User: A tryptophan on a helix, one of three at this site, stands out on the acyl-ACP thioesterase N-terminal hotdog domain-containing protein from Flavobacteriaceae. What makes a better minibinder against it?

The target sequence is: MHKKIFSFQLTITKDVIDVLNHVNNVYYLQWVQNAAQKHWDLLSTSDLNNKYVWIVLRHEIDYLYAVKLNDEITINTWIENIYGVKSERIVEIKKGNKLVAKAKTTWCLLDKKTMKPIRIPSEIIKLFKAV

The starting binder is: MEKRKRIYIASAFNPDGKLLAQAVSEDGKTEYFLFKFDGKFYILIEFQNENGEEEILNFGKASEEQKKEAIKKFKKLAKKNPELKEEVKELEKL

Computed backbone of the complex, before any changes:
Amino acid sequence: MHKKIFSFQLTITKDVIDVLNHVNNVYYLQWVQNAAQKHWDLLSTSDLNNKYVWIVLRHEIDYLYAVKLNDEITINTWIENIYGVKSERIVEIKKGNKLVAKAKTTWCLLDKKTMKPIRIPSEIIKLFKAV
Amino acid sequence: MEKRKRIYIASAFNPDGKLLAQAVSEDGKTEYFLFKFDGKFYILIEFQNENGEEEILNFGKASEEQKKEAIKKFKKLAKKNPELKEEVKELEKL
């Protein structure tokens, strides 16, 4: 069974470079957040978004190699694990074949009306698993 | 040679909800999450229960000790992070 991988590319621009000529680490987190949002927007429906809210519990990011102005990076993301009320998302950021950062984000699903943690239903689990 | 950093930054994932802050108990076994959704503030509490299982509660279901610790932790964070002052004022209503 294959994981459903969502991918996109971006080019490093001057607005994400800090005073030390490196990508500010806060923008790696922004890319991780954007990857998750883009992937969920692709898979979700208005019905699901009316019933459920995702909230981040934690990000764990490994910064392996610096990227520079005008580098082209590929961002790959998928759901690695789903258990109870939580899912674990992996984001890999690559320059060519070189892994430059890797993140694990733990998400918690809430019932939108009660704002209480709720077990991830099979309809959502099926969206993340390729057949 | 991987160096792992745990980052708890308030960021919009779902346009309706935003994680604002996170705190950890002294023993590292309880985590507290402050977030905003639809103009209202909420606290989630994650801890390991007596059976060794991870448990996540909303503020209302938490013990009185957990509630007091959560508020104390976020008030302390706001003293060191002025950008959270408005959020802390709302916590005083809990």
């Amino acid at each position: 069974m294959h994981k459903k991988i969502f991918s996109f590319q971006l080019t490093i621009t001057k607005d994400v470079i800090d005073v030390l000529n490196h990508v500010n680490n806060v923008y790696y987190l922004q890319w991780v957040q954007n990857a998750a949002q883009k992937h969920w927007d692709l898979l979700s429906t208005s019905d699901l978004n009316n019933k459920y809210v995702w909230i981040v519990l934690r990000h764990e990011i490994d910064y392996l190699y610096a990227v520079k102005l005008n580098d082209e990076i590929t961002i790959n993301t998928w759901i690695e694990n789903i258990y109870g009320v939580k899912s674990e998302r992996i984001v890999e950021i690559k320059k060519g074949n070189k892994l430059v950062a890797k993140a694990k984000t733990t998400w918690c699903l809430l019932d939108k009306k009660t704002m209480k943690p709720i077990r991830i239903p099979s309809e959502i689990i099926k969206l993340f698993k390729a057949v | 040679m991987e160096k792992r950093k745990r980052i708890y930054i308030a960021s919009a994932f779902n346009p309706d909800g935003k994680l604002l802050a996170q705190a950890v108990s002294e023993d590292g076994k309880t985590e507290y999450f402050l977030f905003k959704f639809d103009g209202k503030f909420y606290i989630l509490i994650e801890f390991q229960n007596e059976n060794g299982e991870e448990e996540i509660l909303n503020f209302g279901k938490a013990s009185e000790e957990q509630k007091k610790e959560a508020i104390k932790k976020f008030k302390k964070l706001a003293k060191k992070n002025p950008e959270l002052k408005e959020e802390v004022k709302e916590l005083e209503k809990l």

Reply: The site spans a helical face and neighbouring strands, mixing hydrophobic and charged residues. All structures and effects on binding here are computed, so treat them as plausible estimates rather than measurements. Each trial mutates the working design, meaning the best binder so far, and is compared with it.

User: The first trial makes I9L, K18M and E31W. What happens?

Reply: These mutations are expected to hurt. In the starting binder, Ile9 rests on target Leu29, Lys18 grazes target Ile55, and Glu31 forms a salt bridge with target Arg58. The variant cannot be placed reliably on the target, so the cause is unclear. The starting binder stays.

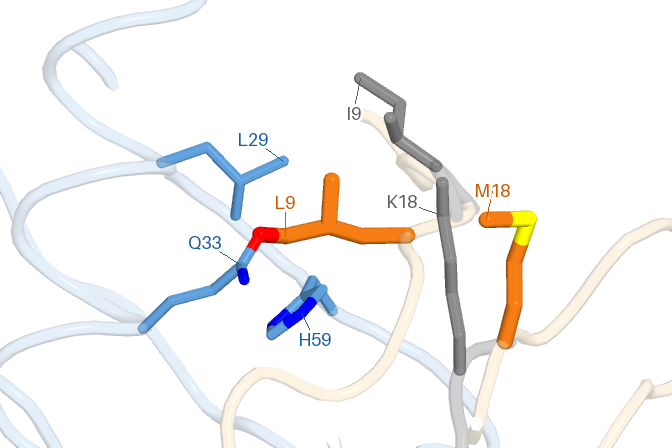
I9L and K18M near target Leu29, Gln33 and His59, with old side chains gray, new ones orange and target residues blue. Here and below, any dashes link polar atoms that lie close in one sampled model; the description keeps to bonds found in a majority of the models.

User: What about F13L, K18F and E46H?

Reply: This set is also expected to hurt, and is dropped. Binder Phe13 sits in a largely aromatic pocket of target Ala36, Gln37, Trp40, Trp54 and Trp107, while binder Glu46 pairs with target Arg58 and Lys86. Losing that negative charge may matter, but the new pose is uncertain and no mutation is isolated.

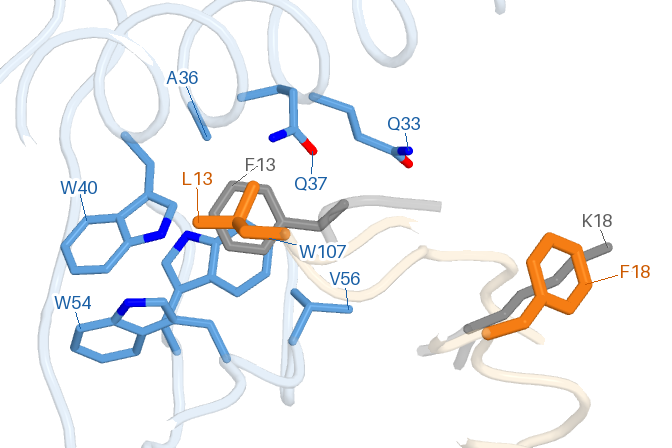
F13L and K18F with target Gln37, Trp40, Trp54 and Trp107.

User: And I56V alone?

Reply: It is expected to help, and joins the working design. On the binder's fifth strand, Ile56 touches target Lys86 and Pro117. Valine keeps both and adds target Val85 and Cys108, suggesting that the shorter branched side chain settles more closely.

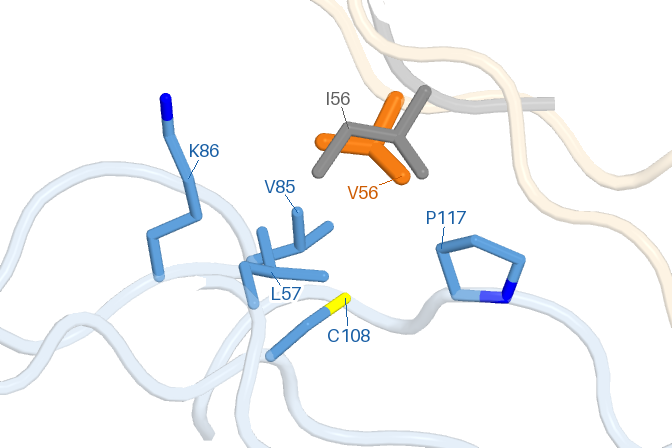
I56V among target Val85, Lys86, Cys108 and Pro117.

User: How do R4Y, E31Y and L44V fare?

Reply: They are expected to hurt badly, and are discarded. Binder Arg4 has no consistent partner here, but Glu31 pairs with target Arg58, and binder Leu44 lies against target Leu110 and Pro117. Shortening that leucine might leave a hydrophobic gap, though there is no dependable pose to show it.

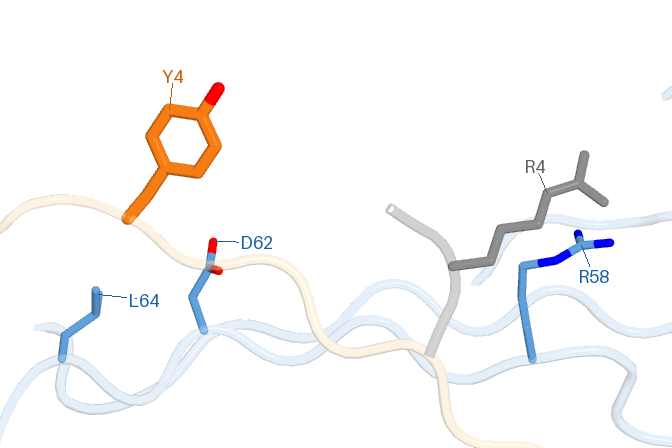
R4Y laid onto the earlier pose, near target Arg58, Asp62 and Leu64.

User: What comes of R4M with F37L?

Reply: The pair is expected to hurt, so neither stays. Binder Arg4 has no stable contact to lose, whereas Phe37, on the third strand, covers target Val53 and Met115. Leucine may cover them less well, but the variant's placement is unresolved.

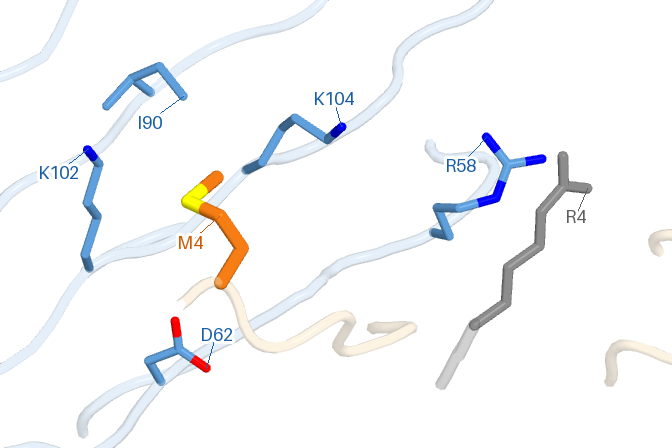
R4M laid onto the earlier pose, near target Arg58, Asp62 and Lys104.

User: Next, F13M, Y42R and E54L?

Reply: Expect these to hurt severely; none is kept. The binder gives up Phe13's ring in the pocket, Tyr42's ring against target Met115, and Glu54's salt bridge to target Lys86. With several interactions altered and no trustworthy pose, the blame cannot be divided.

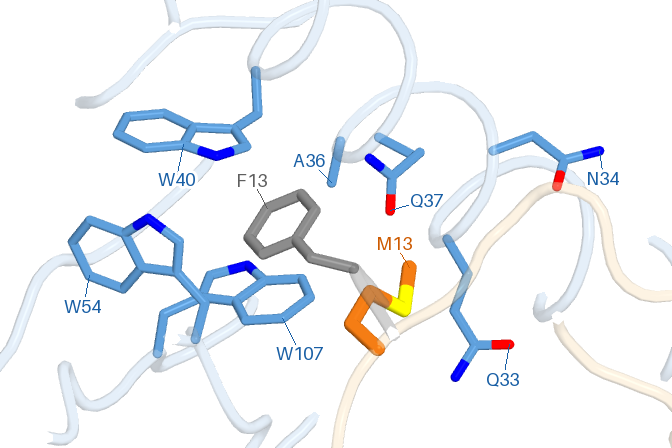
F13M with target Ala36, Trp40, Trp54 and Trp107.

User: What do Q22E and F33Y do?

Reply: They are expected to hurt greatly, and are left out. Binder Phe33 leans on target Leu57, which binder Gln22 only brushes. A new hydroxyl and a charge could both be costly beside a hydrophobic side chain, although the variant's own contacts are uncertain.

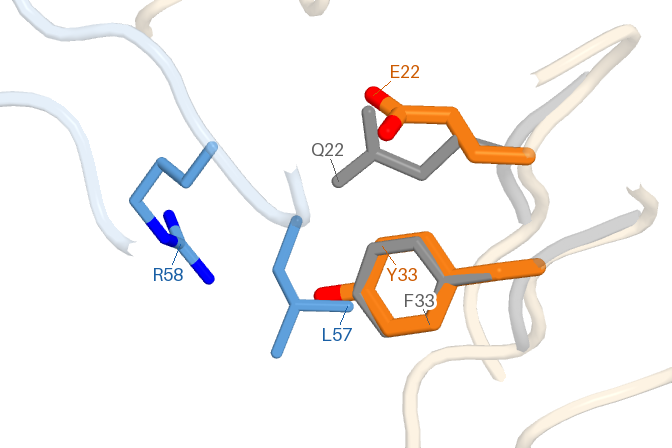
F33Y and Q22E beside target Leu57 and Arg58.

User: How about F13Y by itself?

Reply: It is expected to make little difference, so the binder keeps Phe13. Tyrosine fills the same pocket, adding a backbone hydrogen bond to target Gln37 and a hydrogen bond to target Arg89. Perhaps these only repay the cost of taking its hydroxyl out of water.

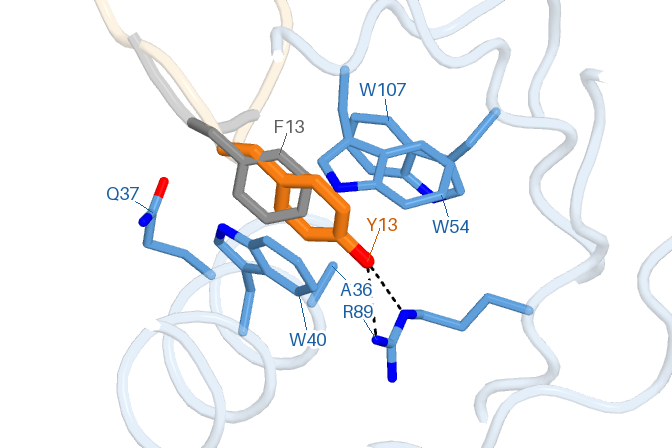
F13Y with target Trp40, Trp54, Arg89 and Trp107.

User: And A12T with L57I?

Reply: Together they are expected to help, and both carry forward. Binder Ala12, in a loop, lightly touches target Gln33 and Gln37; threonine brushes only the latter. Binder position 57 skims target Pro117 either way. These contacts do not explain the gain.

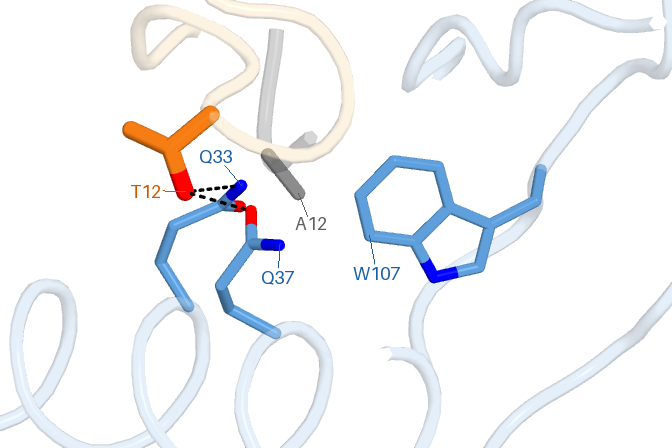
A12T near target Gln33, Gln37 and Trp107.

User: What happens with I9T, F13L and F37Y?

Reply: This trio is expected to help, and enters the working design. Binder Thr9 retains the contact with target Leu29. Binder Leu13 occupies the pocket and forms a backbone-to-backbone hydrogen bond with target Trp54, while binder Tyr37 keeps target Val53 and Met115 but loses Lys112. Elsewhere, binder Met1 and Ile7 reach target Leu64 and Ile61, and binder Ser11 hydrogen-bonds to target Gln33. The pocket apparently accepts leucine, so the earlier setback involving F13L may reflect its companions or the different background.

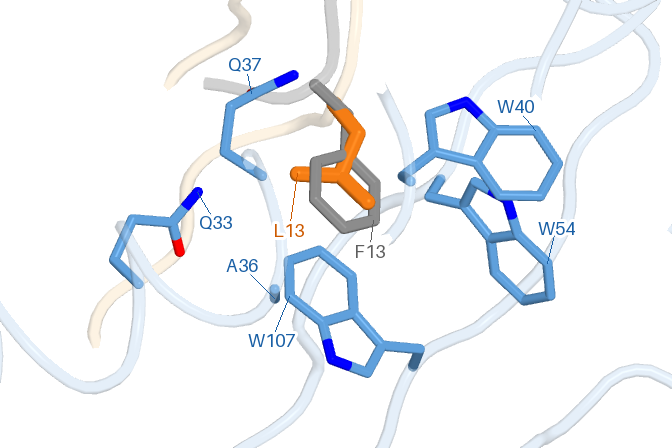
F13L among target Ala36, Gln37, Trp40, Trp54 and Trp107.

User: What about E31P and L44E?

Reply: They are expected to hurt sharply, and are not adopted. Proline removes binder Glu31's salt bridge to target Arg58 and could distort the strand. Glutamate puts a charge where binder Leu44 meets the nonpolar target Leu110 and Pro117. Either could be responsible, as no reliable pose emerges.

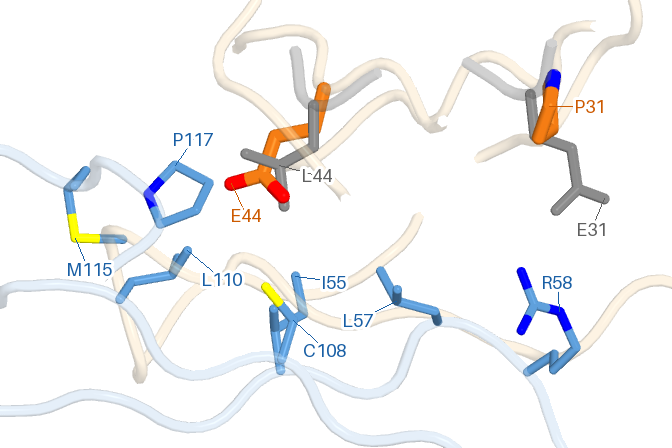
L44E and E31P laid onto the earlier pose, near target Arg58, Leu110 and Pro117.

User: How does a trial of G17V, E26D and E31V turn out?

Reply: It is expected to help, and all three are kept. Binder Gly17 has no steady partner, but valine reaches from that loop to target Val53 and Met115. Binder position 26 stays out of contact, and Val31 gives up the salt bridge to target Arg58, which therefore seems dispensable. Binder Thr12 and Asn14 gain hydrogen bonds to the target backbone, while some other packing on target Ile55 and Val53 is lost. A better seated loop is a plausible explanation.

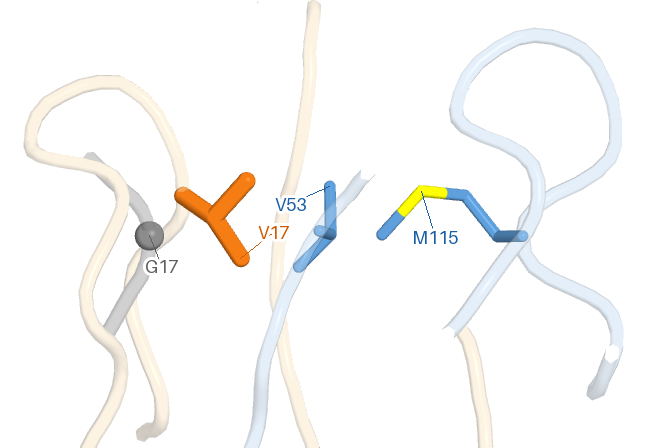
G17V near target Val53 and Met115, with the old binder laid onto the new pose.

User: And D16Y with N58Q?

Reply: These are expected to hurt a great deal, and are set aside. Binder Asp16 forms a salt bridge with target Lys112, whereas tyrosine finds no lasting partner. Binder Gln58 stays against target Lys116 and adds hydrogen bonds to the backbone of target Thr114 and Met115. However, binder Leu13 and Asn14 lose hydrogen bonds to the target, so a disturbed loop may outweigh the additions.

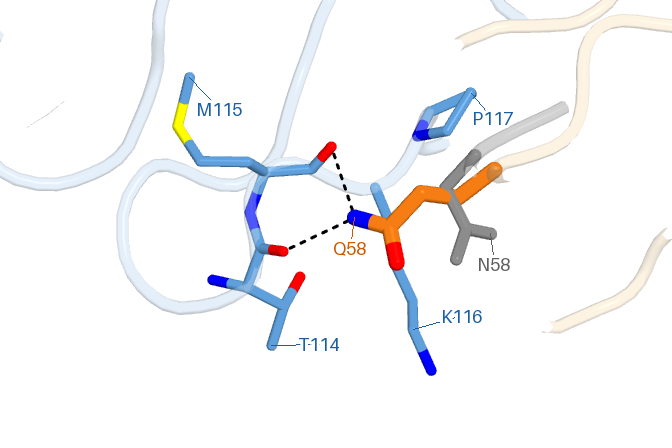
N58Q beside target Thr114, Met115 and Lys116.

User: What is the effect of F33L, F35W and N58D?

Reply: The combination is expected to hurt, leaving the working design unchanged. Binder Phe33 rests on target Leu57, but leucine only skims that stretch. Binder Trp35 still meets target Leu110 and Met115, and binder Asp58 still meets target Lys116. Thinner packing at position 33 is the visible suspect, though it is not tested alone.

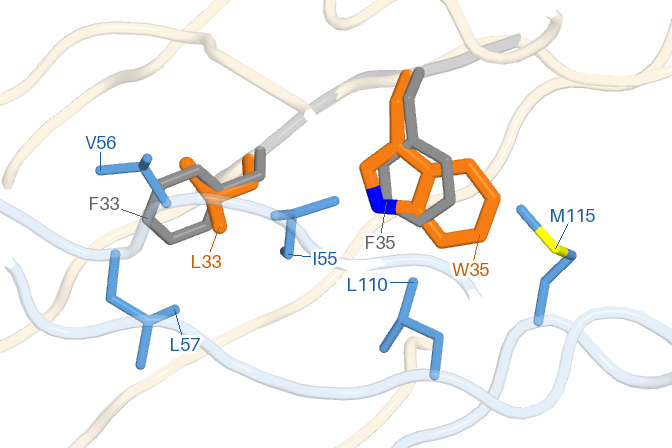
F35W and F33L with target Ile55, Leu57, Leu110 and Met115.

User: How about I7T and L44R?

Reply: They are expected to hurt heavily, and neither is retained. Binder Ile7 pairs its backbone with target His59 and touches target Ile61. Binder Leu44 nestles among target Ile55, Leu110 and Pro117, probably a poor home for a long charged side chain. The variant's position is too uncertain to confirm this.

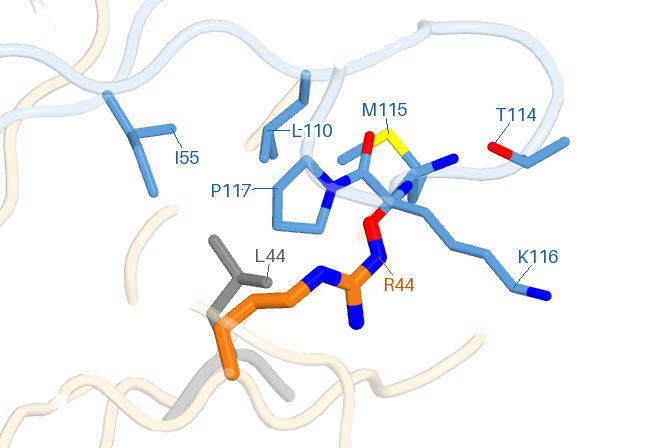
L44R near target Ile55, Leu110, Met115 and Pro117.

User: What does E65K do?

Reply: No real change is expected, and it is not kept. This position on the binder's first helix makes no consistent target contact with either charge.

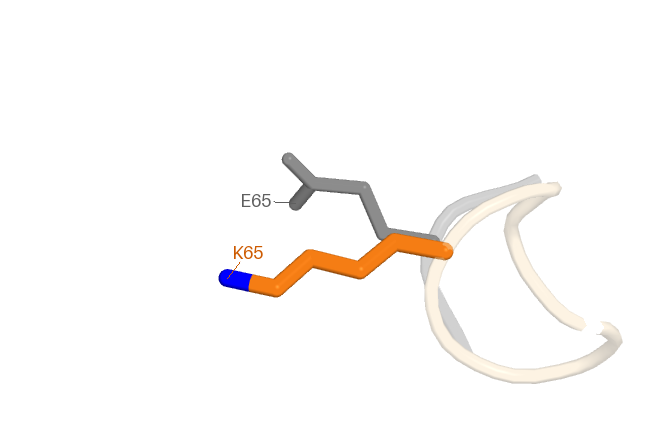
E65K, with no target residue close enough to draw.

User: And N14S with L19G?

Reply: The pair is expected to help, and is carried forward. Binder Asn14 hydrogen-bonds to the backbone of target Tyr52 and Trp54, whereas serine makes only glancing contacts. Glycine removes binder Leu19's contact with target Ile55, which binder Thr12 and Phe35 now take up. Smaller side chains may let their neighbours settle, but other contacts are lost too, so the explanation is incomplete.

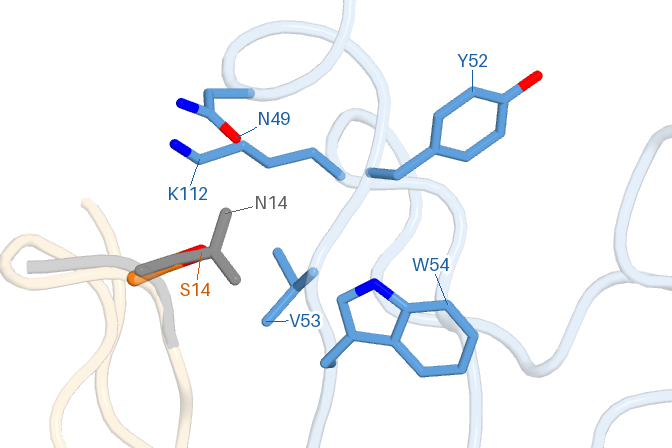
N14S near target Tyr52, Val53, Trp54 and Lys112.

User: What about D38K with E65K?

Reply: They are expected to be about neutral, so the working design stands. Neither the binder's loop position 38 nor its helix position 65 steadily engages the target, before or after. Binder Ser14 gains packing on target Val53 without evident benefit.

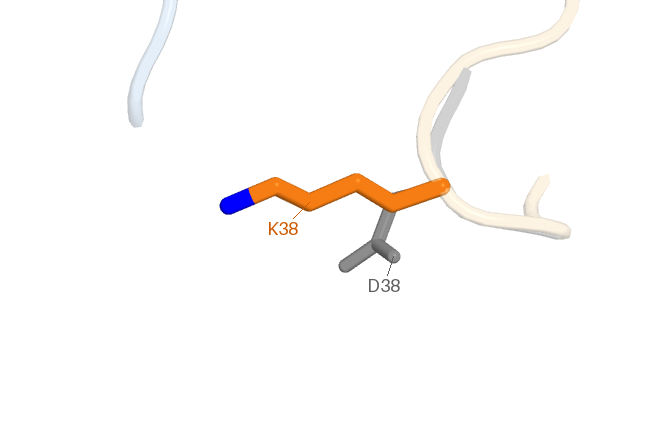
D38K, with no target residue close enough to draw.

User: Which design comes out best overall?

Reply: The one carrying I9T, A12T, F13L, N14S, G17V, L19G, E26D, E31V, F37Y, I56V and L57I. It is predicted to be far better than the start, with a confidently modelled interface.

Its sequence is: MEKRKRIYTASTLSPDVKGLAQAVSDDGKTVYFLFKYDGKFYILIEFQNENGEEEVINFGKASEEQKKEAIKKFKKLAKKNPELKEEVKELEKL

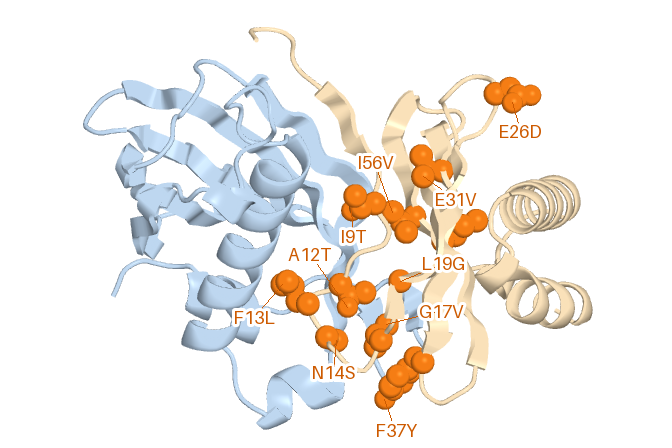
The whole final complex, with the target pale blue, the binder pale orange and side chains that differ from the start as orange spheres.

User: So what does this target want from a binder?

Reply: The predictions favor backbone pairing along the target's strand, with binder Lys5, Ile7, Ser11 and Leu13 bonding to target Ile61, His59, Val56 and Trp54, respectively. Binder position 13 also fills the tryptophan-lined pocket, where leucine, phenylalanine and tyrosine all appear acceptable.

They also favor hydrophobic cover from the binder's sheet: Phe33 on target Leu57, Phe35 on target Ile55, aromatic rings at 37 and 42 on target Met115, and Leu44 on target Leu110 and Pro117. Compact valine at binder position 56 is the only gain shown in isolation; Val17, Ser14 and Gly19 are supported only in combinations. Around this packing, binder Asp16, Glu46 and Glu54 complement the target's positive Lys112, Lys86 and Arg58.

The predictions argue against charging or shortening binder Leu44, replacing Phe33, or removing those acidic residues, although each warning comes from mutations made together. Extra hydrogen bonds alone do not ensure a gain, and the charge reversals tried away from the interface offer no expected benefit.